This post follows a nanobody, a small single-domain antibody, as it is changed step by step to bind RelG, the toxin half of a toxin-antitoxin pair from Mycobacterium tuberculosis. Every structure and every binding outcome here is computed; nothing was measured in a lab.

Target, RelG toxin: MVWTIEFQEKPLKQLEKLGKTNATRIVSFLTDRIAMDGNPRRTGQALQGSELGNYWRYRVGDYRILCDIQDNKLVVLVIEIGHRKEVYR

Starting nanobody: QVQLQESGGGLVQAGGSLRLSCAASERSLSDYNVGWFRQGPGKEREFAAAILSIPGITYYADSVKGRFTISRDNDKNTVYLQMNSLKPDDTAVYYCAAVSKRRISVLFEPEAYDYWGQGTQVTVSS

A model of the two together, with the target as the first chain:
């Protein structure tokens, strides 16, 4: 079962600003490791307190990718891209 | 919705070059990821190349890597496929396809694309 990766406007703009190398790494992770795997929850972590496990976070290098996993549509919706160093995280 | 028309196909001898164009109307191609597919005689449609709206991100099938170059000219609302070192096995109908730039799923699958051109024939003779 192949999942569709979709981006909200904000993370799409964030991706455009990352430069080729980092953008390619993130896109390849989402397509190769998440969409092609058939189970978007096989890697990454549910956000704490999510009873249904819809909100999911992945790590790609220094980046954190926050997603809404929409099982009924087979969509992994990217809602935010965060950088580890932006806020003394 | 976006409408696509391919051009630039034709007959060429092995070792030659062609440049295919995928011109869009009704919408700007800057809002789309674009792929090229091809279907040879008696074969299934297969992925050749894709270019994302996100600058600098392109993908190629192994069979065309190093010989084909996909590029985008937003001022002309056109995506190109430069095909060099052509082989008889490259003979096919070539289709361009588009999908919203927000959708970055598996770009080598035809099902990832919502809009398709009519196709242009490329024939490579020995």
């Amino acid at each position: 079962m192949v999942w569709t990766i979709e981006f909200q406007e904000k993370p799409l703009k964030q991706l455009e600003k990352l430069g080729k190398t980092n953008a390619t790494r993130i896109v390849s992770f989402l397509t190769d490791r998440i969409a092609m795997d058939g189970n978007p929850r096989r890697t990454g972590q549910a956000l704490q307190g999510s009873e249904l496990g819809n909100y999911w976070r992945y790590r790609v290098g220094d980046y954190r990718i926050l997603c809404d996993i929409q099982d009924n549509k087979l969509v992994v919706l990217v809602i935010e891209i965060g950088h580890r160093k932006e806020v003394y995280r | 919705q976006v409408q696509l028309q391919e051009s630039g196909g034709g007959l060429v001898q092995a070792g030659g070059s062609l440049r295919l164009s995928c011109a869009a109307s009704e919408r700007s191609l800057s809002d789309y990821n674009v792929g090229w597919f091809r279907q040879g005689p008696g074969k299934e449609r297969e992925f050749a190349a894709a270019i994302l709206s996100i600058p600098g991100i392109t993908y190629y099938a192994d069979s065309v890597k190093g010989r084909f170059t996909i590029s985008r000219d937003n001022d002309k609302n056109t995506v190109y496929l430069q095909m060099n070192s052509l082989k008889p096995d490259d003979t096919a109908v070539y289709y361009c396809a588009a999908v919203s730039k927000r959708r970055i799923s598996v770009l080598f699958e035809p099902e990832a694309y919502d809009y398709w051109g009519q196709g242009t024939q490329v024939t490579v003779s020995s």

Residues are counted straight along each chain, not by an antibody numbering scheme.

The starting design meets RelG with two of its loops, CDR2 and CDR3. CDR3 does most of the work. It runs beside the target strand that holds Thr4, Ile5, Glu6 and Phe7, and the backbones of binder residues Arg102 and Ile104 hydrogen-bond with the backbones of target Phe7 and Ile5. Arg102 also forms a salt bridge with the target's Glu9, and Arg103 forms one with Glu6. Further along the loop, Val106 rests on the target's Val2 and Phe108 on its Met36.

CDR2 covers the target's helices. Binder Ile54 sits against Leu12 and Leu15, while Ile57 sits against Ala23 and Val27. The site is therefore mostly greasy, with acidic residues at Glu6, Glu9 and Glu16.

Each round makes one change to the best design so far, the incumbent. A change is carried forward only if it is predicted to improve binding.

## Round 1: serine 105 to aspartate

The sequence containing serine 105 to aspartate is predicted to bind the target far more loosely, so the starting design remains the incumbent. Ser105 is a small CDR3 residue lying against the target's Thr4, and Asp105 still lies there. The losses are nearby: binder Arg103 gives up its salt bridge with the target's Glu6, and Phe108 leaves Met36. One likely reason is charge, since aspartate brings a negative charge to a stretch where the target already has Glu6.

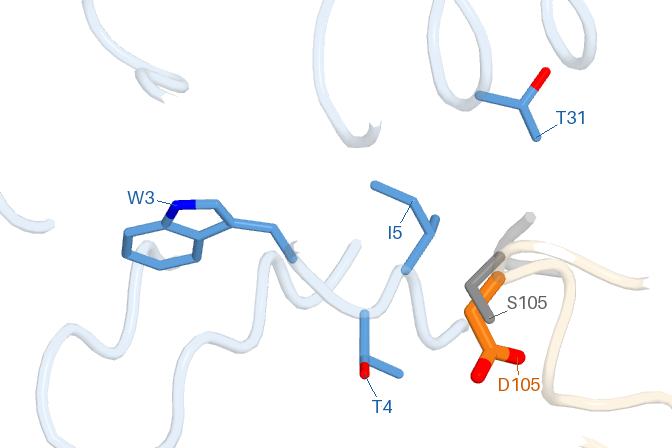
Serine 105 (gray) changed to aspartate (orange), near the target's Trp3, Thr4, Ile5 and Thr31 (blue). Each close-up shows one of several predicted models, with close polar atoms joined by dashes; a bond that most other predictions lack is treated as absent in the text.

## Round 2: leucine 52 to phenylalanine

Incorporating leucine 52 to phenylalanine is predicted to reduce affinity by a large margin, and the incumbent stays as it was. Leu52, in CDR2, only grazes the target's Val27. Phe52 makes a fuller contact with that same valine, but binder Ile54 loses Leu12 and Ser105 loses Thr4. The larger ring may need more room than this spot offers, at the expense of its neighbors' contacts.

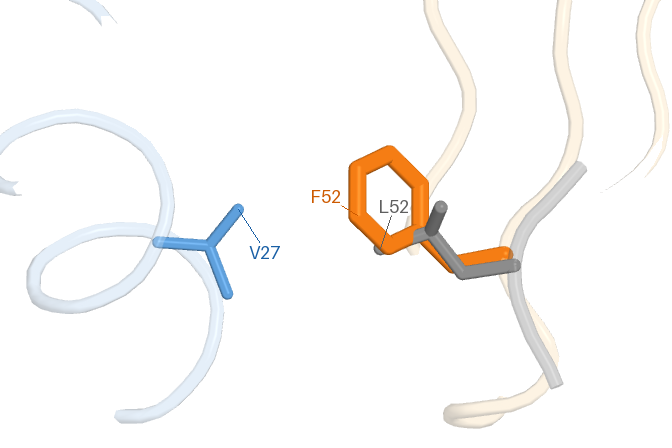
Leucine 52 changed to phenylalanine, beside the target's Val27.

## Round 3: phenylalanine 108 to leucine

Versus the incumbent, phenylalanine 108 to leucine is predicted to bind about equally well, and it is not carried forward. Phe108 sits late in CDR3, against the target's Met36. Leu108 is smaller and keeps no lasting contact with the target. Since the prediction hardly moves, the contact with Met36 probably contributes little in this design.

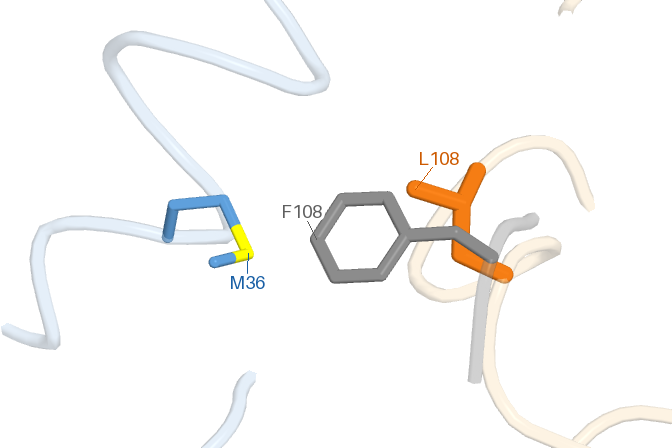
Phenylalanine 108 changed to leucine, near the target's Met36.

## Round 4: tyrosine 59 to valine

Tyrosine 59 to valine yields a binder that, compared to the incumbent, is predicted to grip the target far less firmly. The incumbent stands. Tyr59, at the end of CDR2, has only light contact with the target's Val27 and Ser28, and Val59 has none that lasts. Valine lacks both the aromatic ring and the hydroxyl group, but losing such faint contacts does not account for so large a predicted drop.

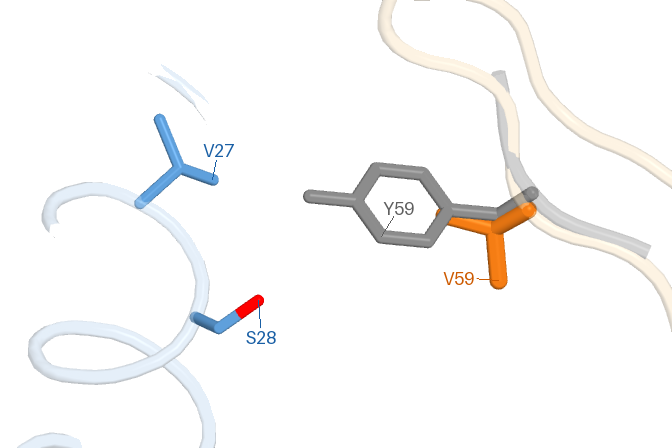
Tyrosine 59 changed to valine, near the target's Val27 and Ser28.

## Round 5: tyrosine 59 to tryptophan

Binding of the nanobody after tyrosine 59 to tryptophan is predicted to be worse than that of the incumbent, which is kept. This time the residue gains contact: where Tyr59 grazes the target's Val27 and Ser28, Trp59 sits firmly against Val27 and Thr31. The contacts alone would suggest an improvement, so they don't explain the result. The extra bulk of tryptophan may carry a cost that they don't show.

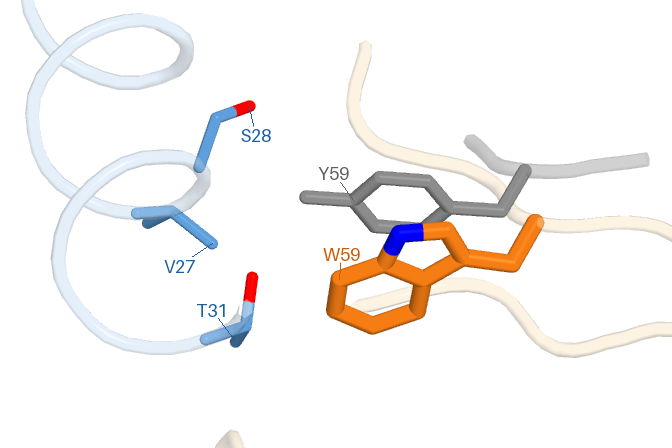
Tyrosine 59 changed to tryptophan, near the target's Val27, Ser28 and Thr31.

## Round 6: valine 106 to proline

The sequence containing valine 106 to proline is predicted to bind the target more tightly, and it becomes the new incumbent. Val106 lies in CDR3 against the target's Val2, and Pro106 keeps that greasy contact. Next to it, the backbone of binder Ser105 gains a hydrogen bond with the backbone of the target's Ile5, while Ser105 gives up its contact with Thr4. Proline is nonpolar like valine but has a stiffer backbone, which may help hold this part of the loop in place.

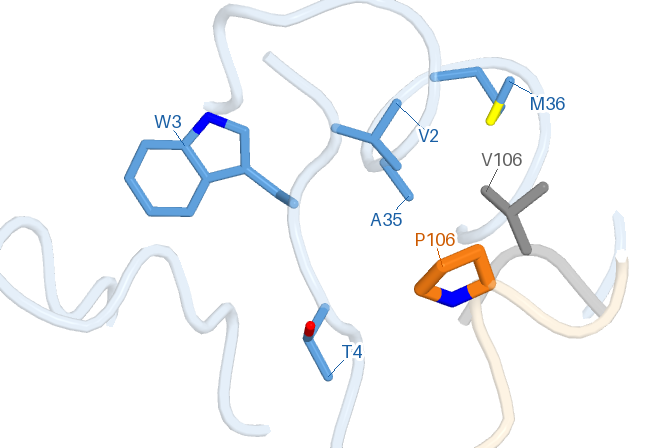
Valine 106 changed to proline, near the target's Val2, Trp3, Thr4, Ala35 and Met36.

## Round 7: arginine 102 to asparagine

Incorporating arginine 102 to asparagine is predicted to leave affinity about the same, so the proline 106 design remains the incumbent. In that design, Arg102 reaches the target's Glu6 with a salt bridge, and its backbone hydrogen-bonds with the backbone of Phe7. Asn102 has no charge and loses the salt bridge, but the backbone bond survives. The salt bridge therefore seems to add little here, perhaps because charges on a protein's surface are already well served by water.

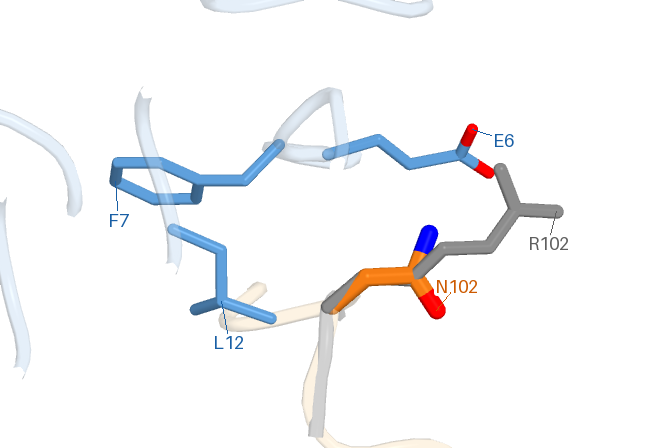
Arginine 102 changed to asparagine, near the target's Glu6, Phe7 and Leu12.

## Round 8: glycine 56 to tyrosine

Versus the incumbent, glycine 56 to tyrosine is predicted to bind about equally well, and it is set aside. Gly56, in CDR2, has a slight contact with the target's Lys20, and Tyr56 does no more, despite its size. Other residues do gain: binder Pro55 now touches Ala23 and Val27, and Ile104 touches Thr31. The contacts don't show why these gains leave the prediction level.

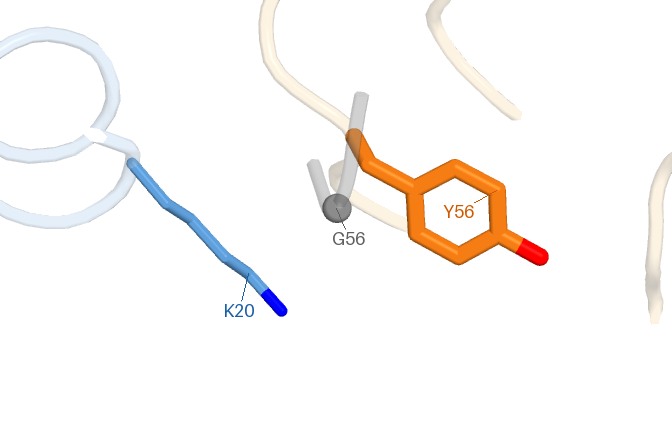
Glycine 56 changed to tyrosine, near the target's Lys20.

## Round 9: leucine 107 to asparagine

Leucine 107 to asparagine yields a binder that, compared to the incumbent, is predicted to grip the target more firmly. It is carried forward, alongside proline 106. Leu107, in CDR3, has no lasting contact with the target, whereas Asn107 rests on Val2. Binder Pro55 also gains Ala23, Thr24 and Val27. There are losses too: Ile104 leaves Phe7, and Ser105 loses both its backbone hydrogen bond with Ile5 and its contact with that residue. A polar side chain may simply suit this spot better than a greasy one that had found no partner.

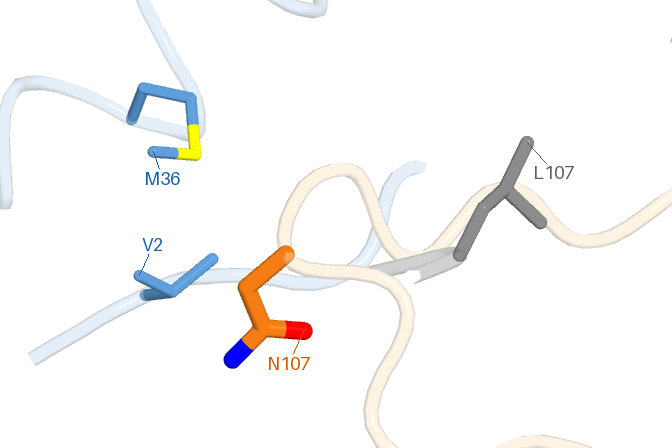
Leucine 107 changed to asparagine, with the old binder laid onto the new pose, near the target's Val2 and Met36.

## Round 10: tyrosine 59 to histidine

Binding of the nanobody after tyrosine 59 to histidine is predicted to be about on par with that of the incumbent, which does not change. Tyr59 now has just a faint contact with the target's Thr31, and His59 has no steady one. Elsewhere, binder Ile104 regains Phe7. Histidine is smaller than tyrosine but still aromatic, which may be why it is tolerated here when valine was not.

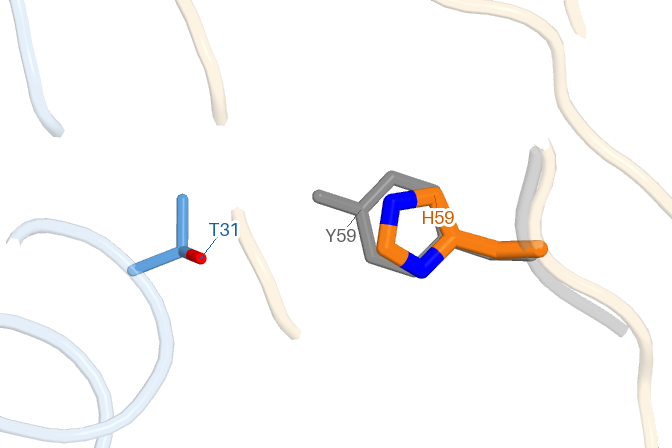
Tyrosine 59 changed to histidine, near the target's Thr31.

## Round 11: isoleucine 57 to glutamine

The sequence containing isoleucine 57 to glutamine is predicted to bind the target with about the same tightness, and the incumbent is kept. Ile57, in CDR2, sits against the target's Thr24 and Val27. Gln57 keeps Thr24, gives up Val27 and makes a hydrogen bond to Ser28. It looks like an even trade of a greasy contact for a polar one, at a place where the helix offers both kinds of partner.

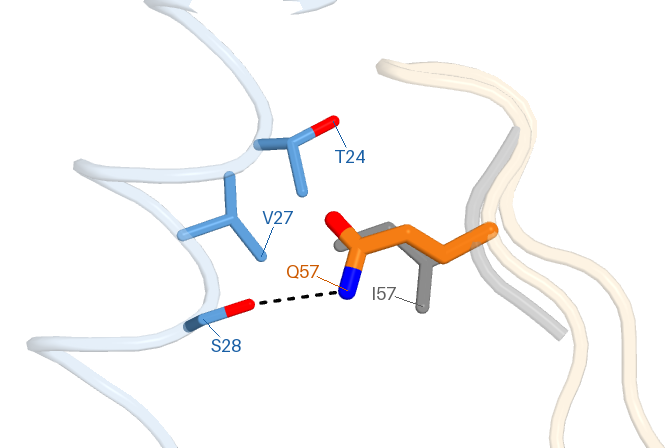
Isoleucine 57 changed to glutamine, near the target's Thr24, Val27 and Ser28.

## Round 12: asparagine 107 to tryptophan

Incorporating asparagine 107 to tryptophan is predicted to reduce affinity, so asparagine stays. Asn107 rests on the target's Val2, while Trp107 sits against Thr31 instead. Binder Ile104 gains Ile5, Phe7 and Val27, but in CDR2 Ile54 loses Leu12 and Pro55 loses Ala23 and Thr24. A side chain this large may shift the binder enough to weaken the contacts made by CDR2.

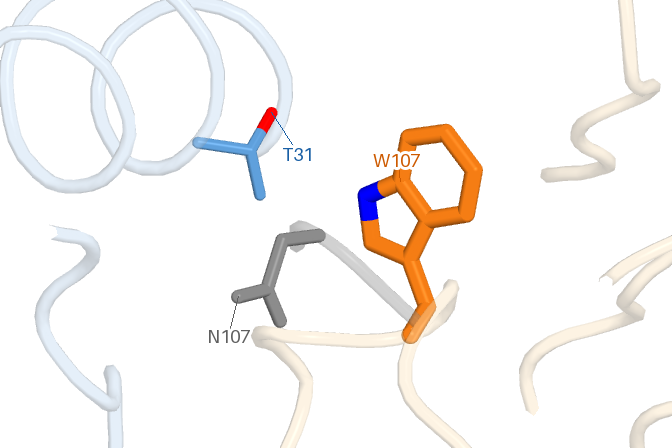
Asparagine 107 changed to tryptophan, with the old binder laid onto the new pose, near the target's Thr31.

## Round 13: lysine 101 to tryptophan

Versus the incumbent, lysine 101 to tryptophan is predicted to bind far worse, and it is dropped. Lys101, at the start of CDR3, does two jobs: it lies along the target's Leu12 and forms a salt bridge with Glu16. Trp101 touches both residues but has no charge, so the salt bridge is gone. Binder Ile104 gains Phe7, while Ile54 loses Leu12. The likeliest reason is that tryptophan cannot answer the negative charge of Glu16.

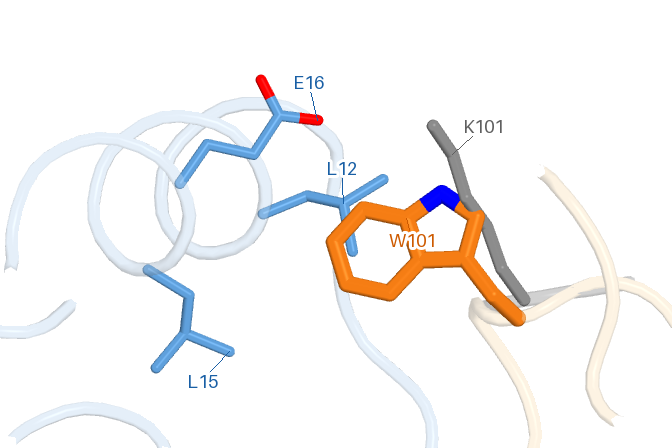
Lysine 101 changed to tryptophan, near the target's Leu12, Leu15 and Glu16.

## Round 14: serine 105 to threonine

Serine 105 to threonine yields a binder that, compared to the incumbent, is predicted to grip the target about as firmly. The incumbent keeps its serine. Ser105 has only a light contact with the target's Thr4, whereas Thr105 makes a hydrogen bond to it, and binder Ile104 gains Thr31. Threonine is uncharged and only a little larger than serine, which may be why this change is tolerated where aspartate was not.

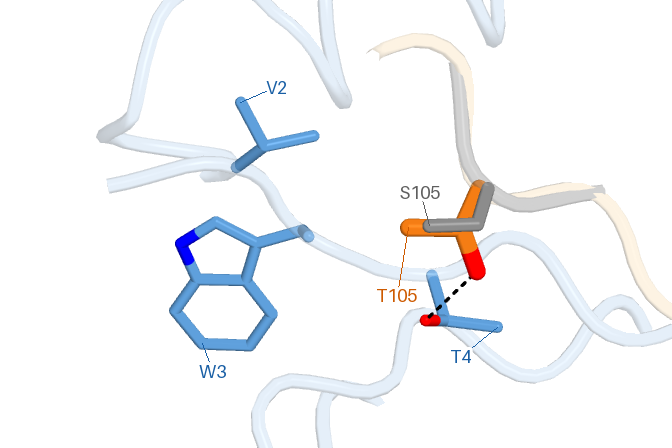
Serine 105 changed to threonine, near the target's Val2, Trp3 and Thr4.

## Round 15: arginine 102 to asparagine

Binding of the nanobody after arginine 102 to asparagine, now tried with asparagine 107 in place, is again predicted to be about on par with that of the incumbent. Arginine stays. In this design Arg102 has no salt bridge, only the backbone hydrogen bond with the target's Phe7. Asn102 keeps that bond, adds one from its side chain to the backbone of Phe7, and rests against the same residue. The extra contacts bring no clear predicted gain, perhaps because a small polar side chain offers a greasy neighbor little.

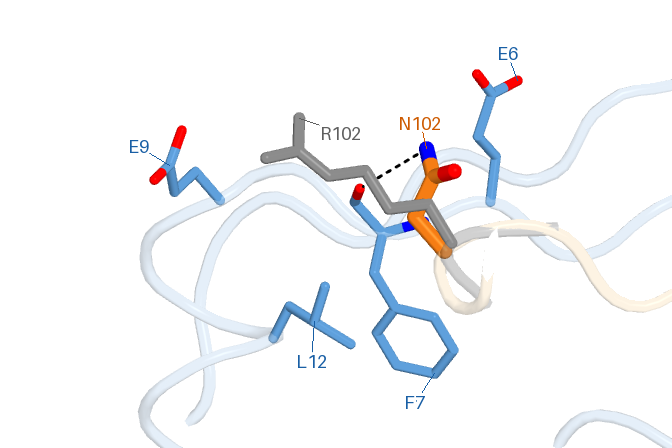
Arginine 102 changed to asparagine in the newer design, near the target's Glu6, Phe7, Glu9 and Leu12.

## Round 16: isoleucine 104 to lysine

The sequence containing isoleucine 104 to lysine is predicted to bind the target far more loosely, and the incumbent stands. Ile104 is in the middle of CDR3, where its backbone hydrogen-bonds with the backbone of the target's Ile5. With Lys104, the model no longer settles on a trustworthy placement of the binder, so there are no new contacts worth reading. A plausible reason is that lysine puts a positive charge where the loop had a greasy side chain facing a largely greasy surface.

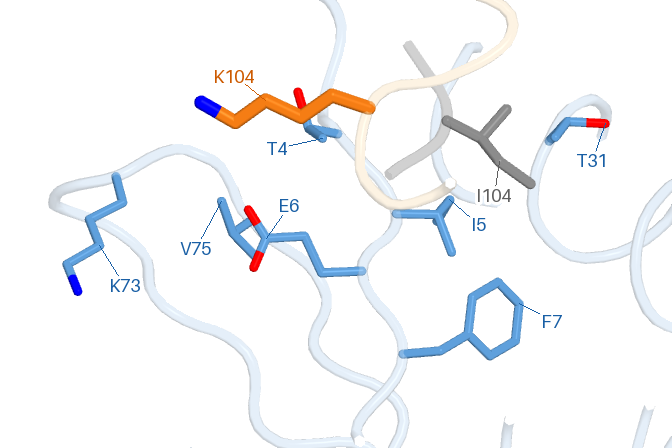
Isoleucine 104 changed to lysine, with the variant laid onto the earlier design's pose, near the target's Ile5, Phe7, Thr31 and Lys73.

## Round 17: lysine 101 to arginine

Incorporating lysine 101 to arginine is predicted to leave affinity about the same, so lysine is kept. Arg101 does what Lys101 did, lying along the target's Leu12 and holding the salt bridge with Glu16. Both side chains are long and positively charged, which fits the level result.

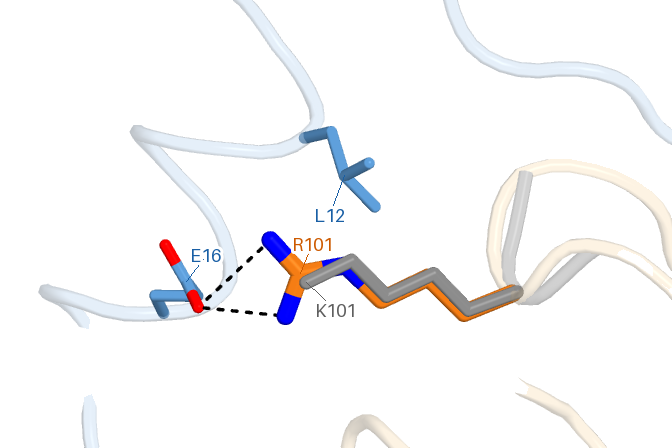
Lysine 101 changed to arginine, near the target's Leu12 and Glu16.

## Round 18: arginine 102 to phenylalanine

Versus the incumbent, arginine 102 to phenylalanine is predicted to bind better, and it is carried forward. Arg102 had only its backbone hydrogen bond with the target's Phe7. Phe102 keeps that bond and lays its ring against Phe7, Gln8, Glu9 and Leu12. CDR2 moves as well: binder Ser53 gains a hydrogen bond to Glu16, Ile57 adds Ala23, and Pro55 trades Ala23, Thr24 and Val27 for Glu16. The likely reason is that a large aromatic side chain finds greasy partners here in Phe7 and Leu12.

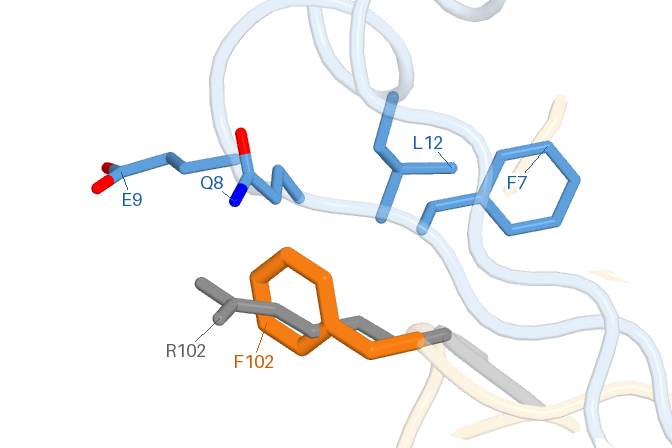
Arginine 102 changed to phenylalanine, near the target's Phe7, Gln8, Glu9 and Leu12.

## Round 19: proline 106 to valine

Proline 106 to valine yields a binder that, compared to the incumbent, is predicted to grip the target less firmly, so proline stays. This puts back the starting residue in the improved design. Pro106 touches the target's Val2, Thr31, Ala35 and Met36, and Val106 keeps only Thr31 and Ala35. Valine is just as greasy, so the difference may again lie in proline's stiffness.

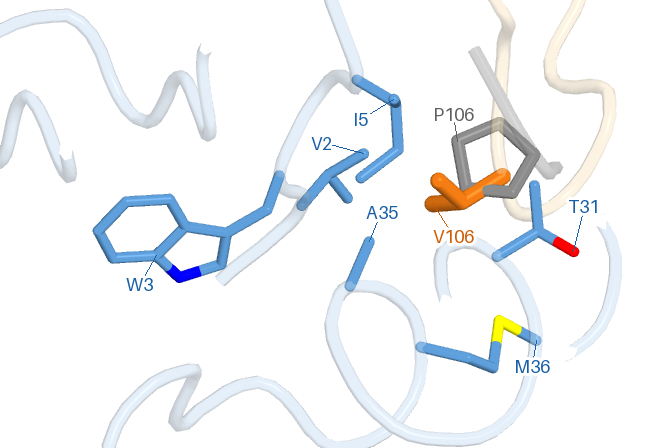
Proline 106 changed to valine, near the target's Val2, Thr31, Ala35 and Met36.

## The design that comes out ahead

The best design overall is the one from round 18. It carries three changes from the start, arginine 102 to phenylalanine, valine 106 to proline and leucine 107 to asparagine, and is predicted to bind far better than the starting nanobody.

Final nanobody: QVQLQESGGGLVQAGGSLRLSCAASERSLSDYNVGWFRQGPGKEREFAAAILSIPGITYYADSVKGRFTISRDNDKNTVYLQMNSLKPDDTAVYYCAAVSKFRISPNFEPEAYDYWGQGTQVTVSS

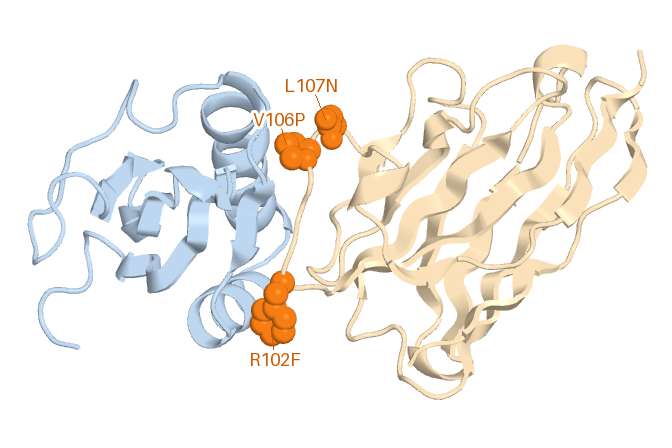
The whole final complex, with RelG in pale blue, the nanobody in pale orange, and the side chains that differ from the start as orange spheres.

## What RelG wants from a binder

The predictions favor a CDR3 that runs along the target's Thr4 to Phe7 strand, held by backbone hydrogen bonds to Ile5 and Phe7, with side chains chosen to suit each neighbor.

At position 101 they favor a long, positively charged residue. Lysine and arginine do equally well beside Leu12 and Glu16, and tryptophan costs a great deal. At 102, a large aromatic side chain against Phe7 and Leu12 is favored over arginine or asparagine, which come out about level with each other.

Position 104 appears to need a greasy residue, although lysine is the only alternative tried. Position 105 is best kept small and uncharged: serine and threonine are level, while aspartate is far worse. Proline is favored at 106, since it helps when introduced and its removal hurts. At 107, asparagine is predicted to beat both leucine and tryptophan.

In CDR2, Ile54 covers Leu12 and Leu15, though no change was tried there. Position 57 accepts isoleucine or glutamine. Position 59 favors an aromatic ring of moderate size, tyrosine or histidine, over valine or tryptophan, for reasons the contacts leave unclear. Leucine 52 is better left alone than enlarged to phenylalanine.

The main things to avoid are a negative charge near Glu6, a positive charge in the middle of CDR3, and the loss of the positive charge facing Glu16. Bulk also needs care. It is favored at 102, where greasy partners are waiting, but not at 52, 59 or 107, even though the larger side chain touches the target in all three places. More contact is not, on its own, a sign of tighter predicted binding.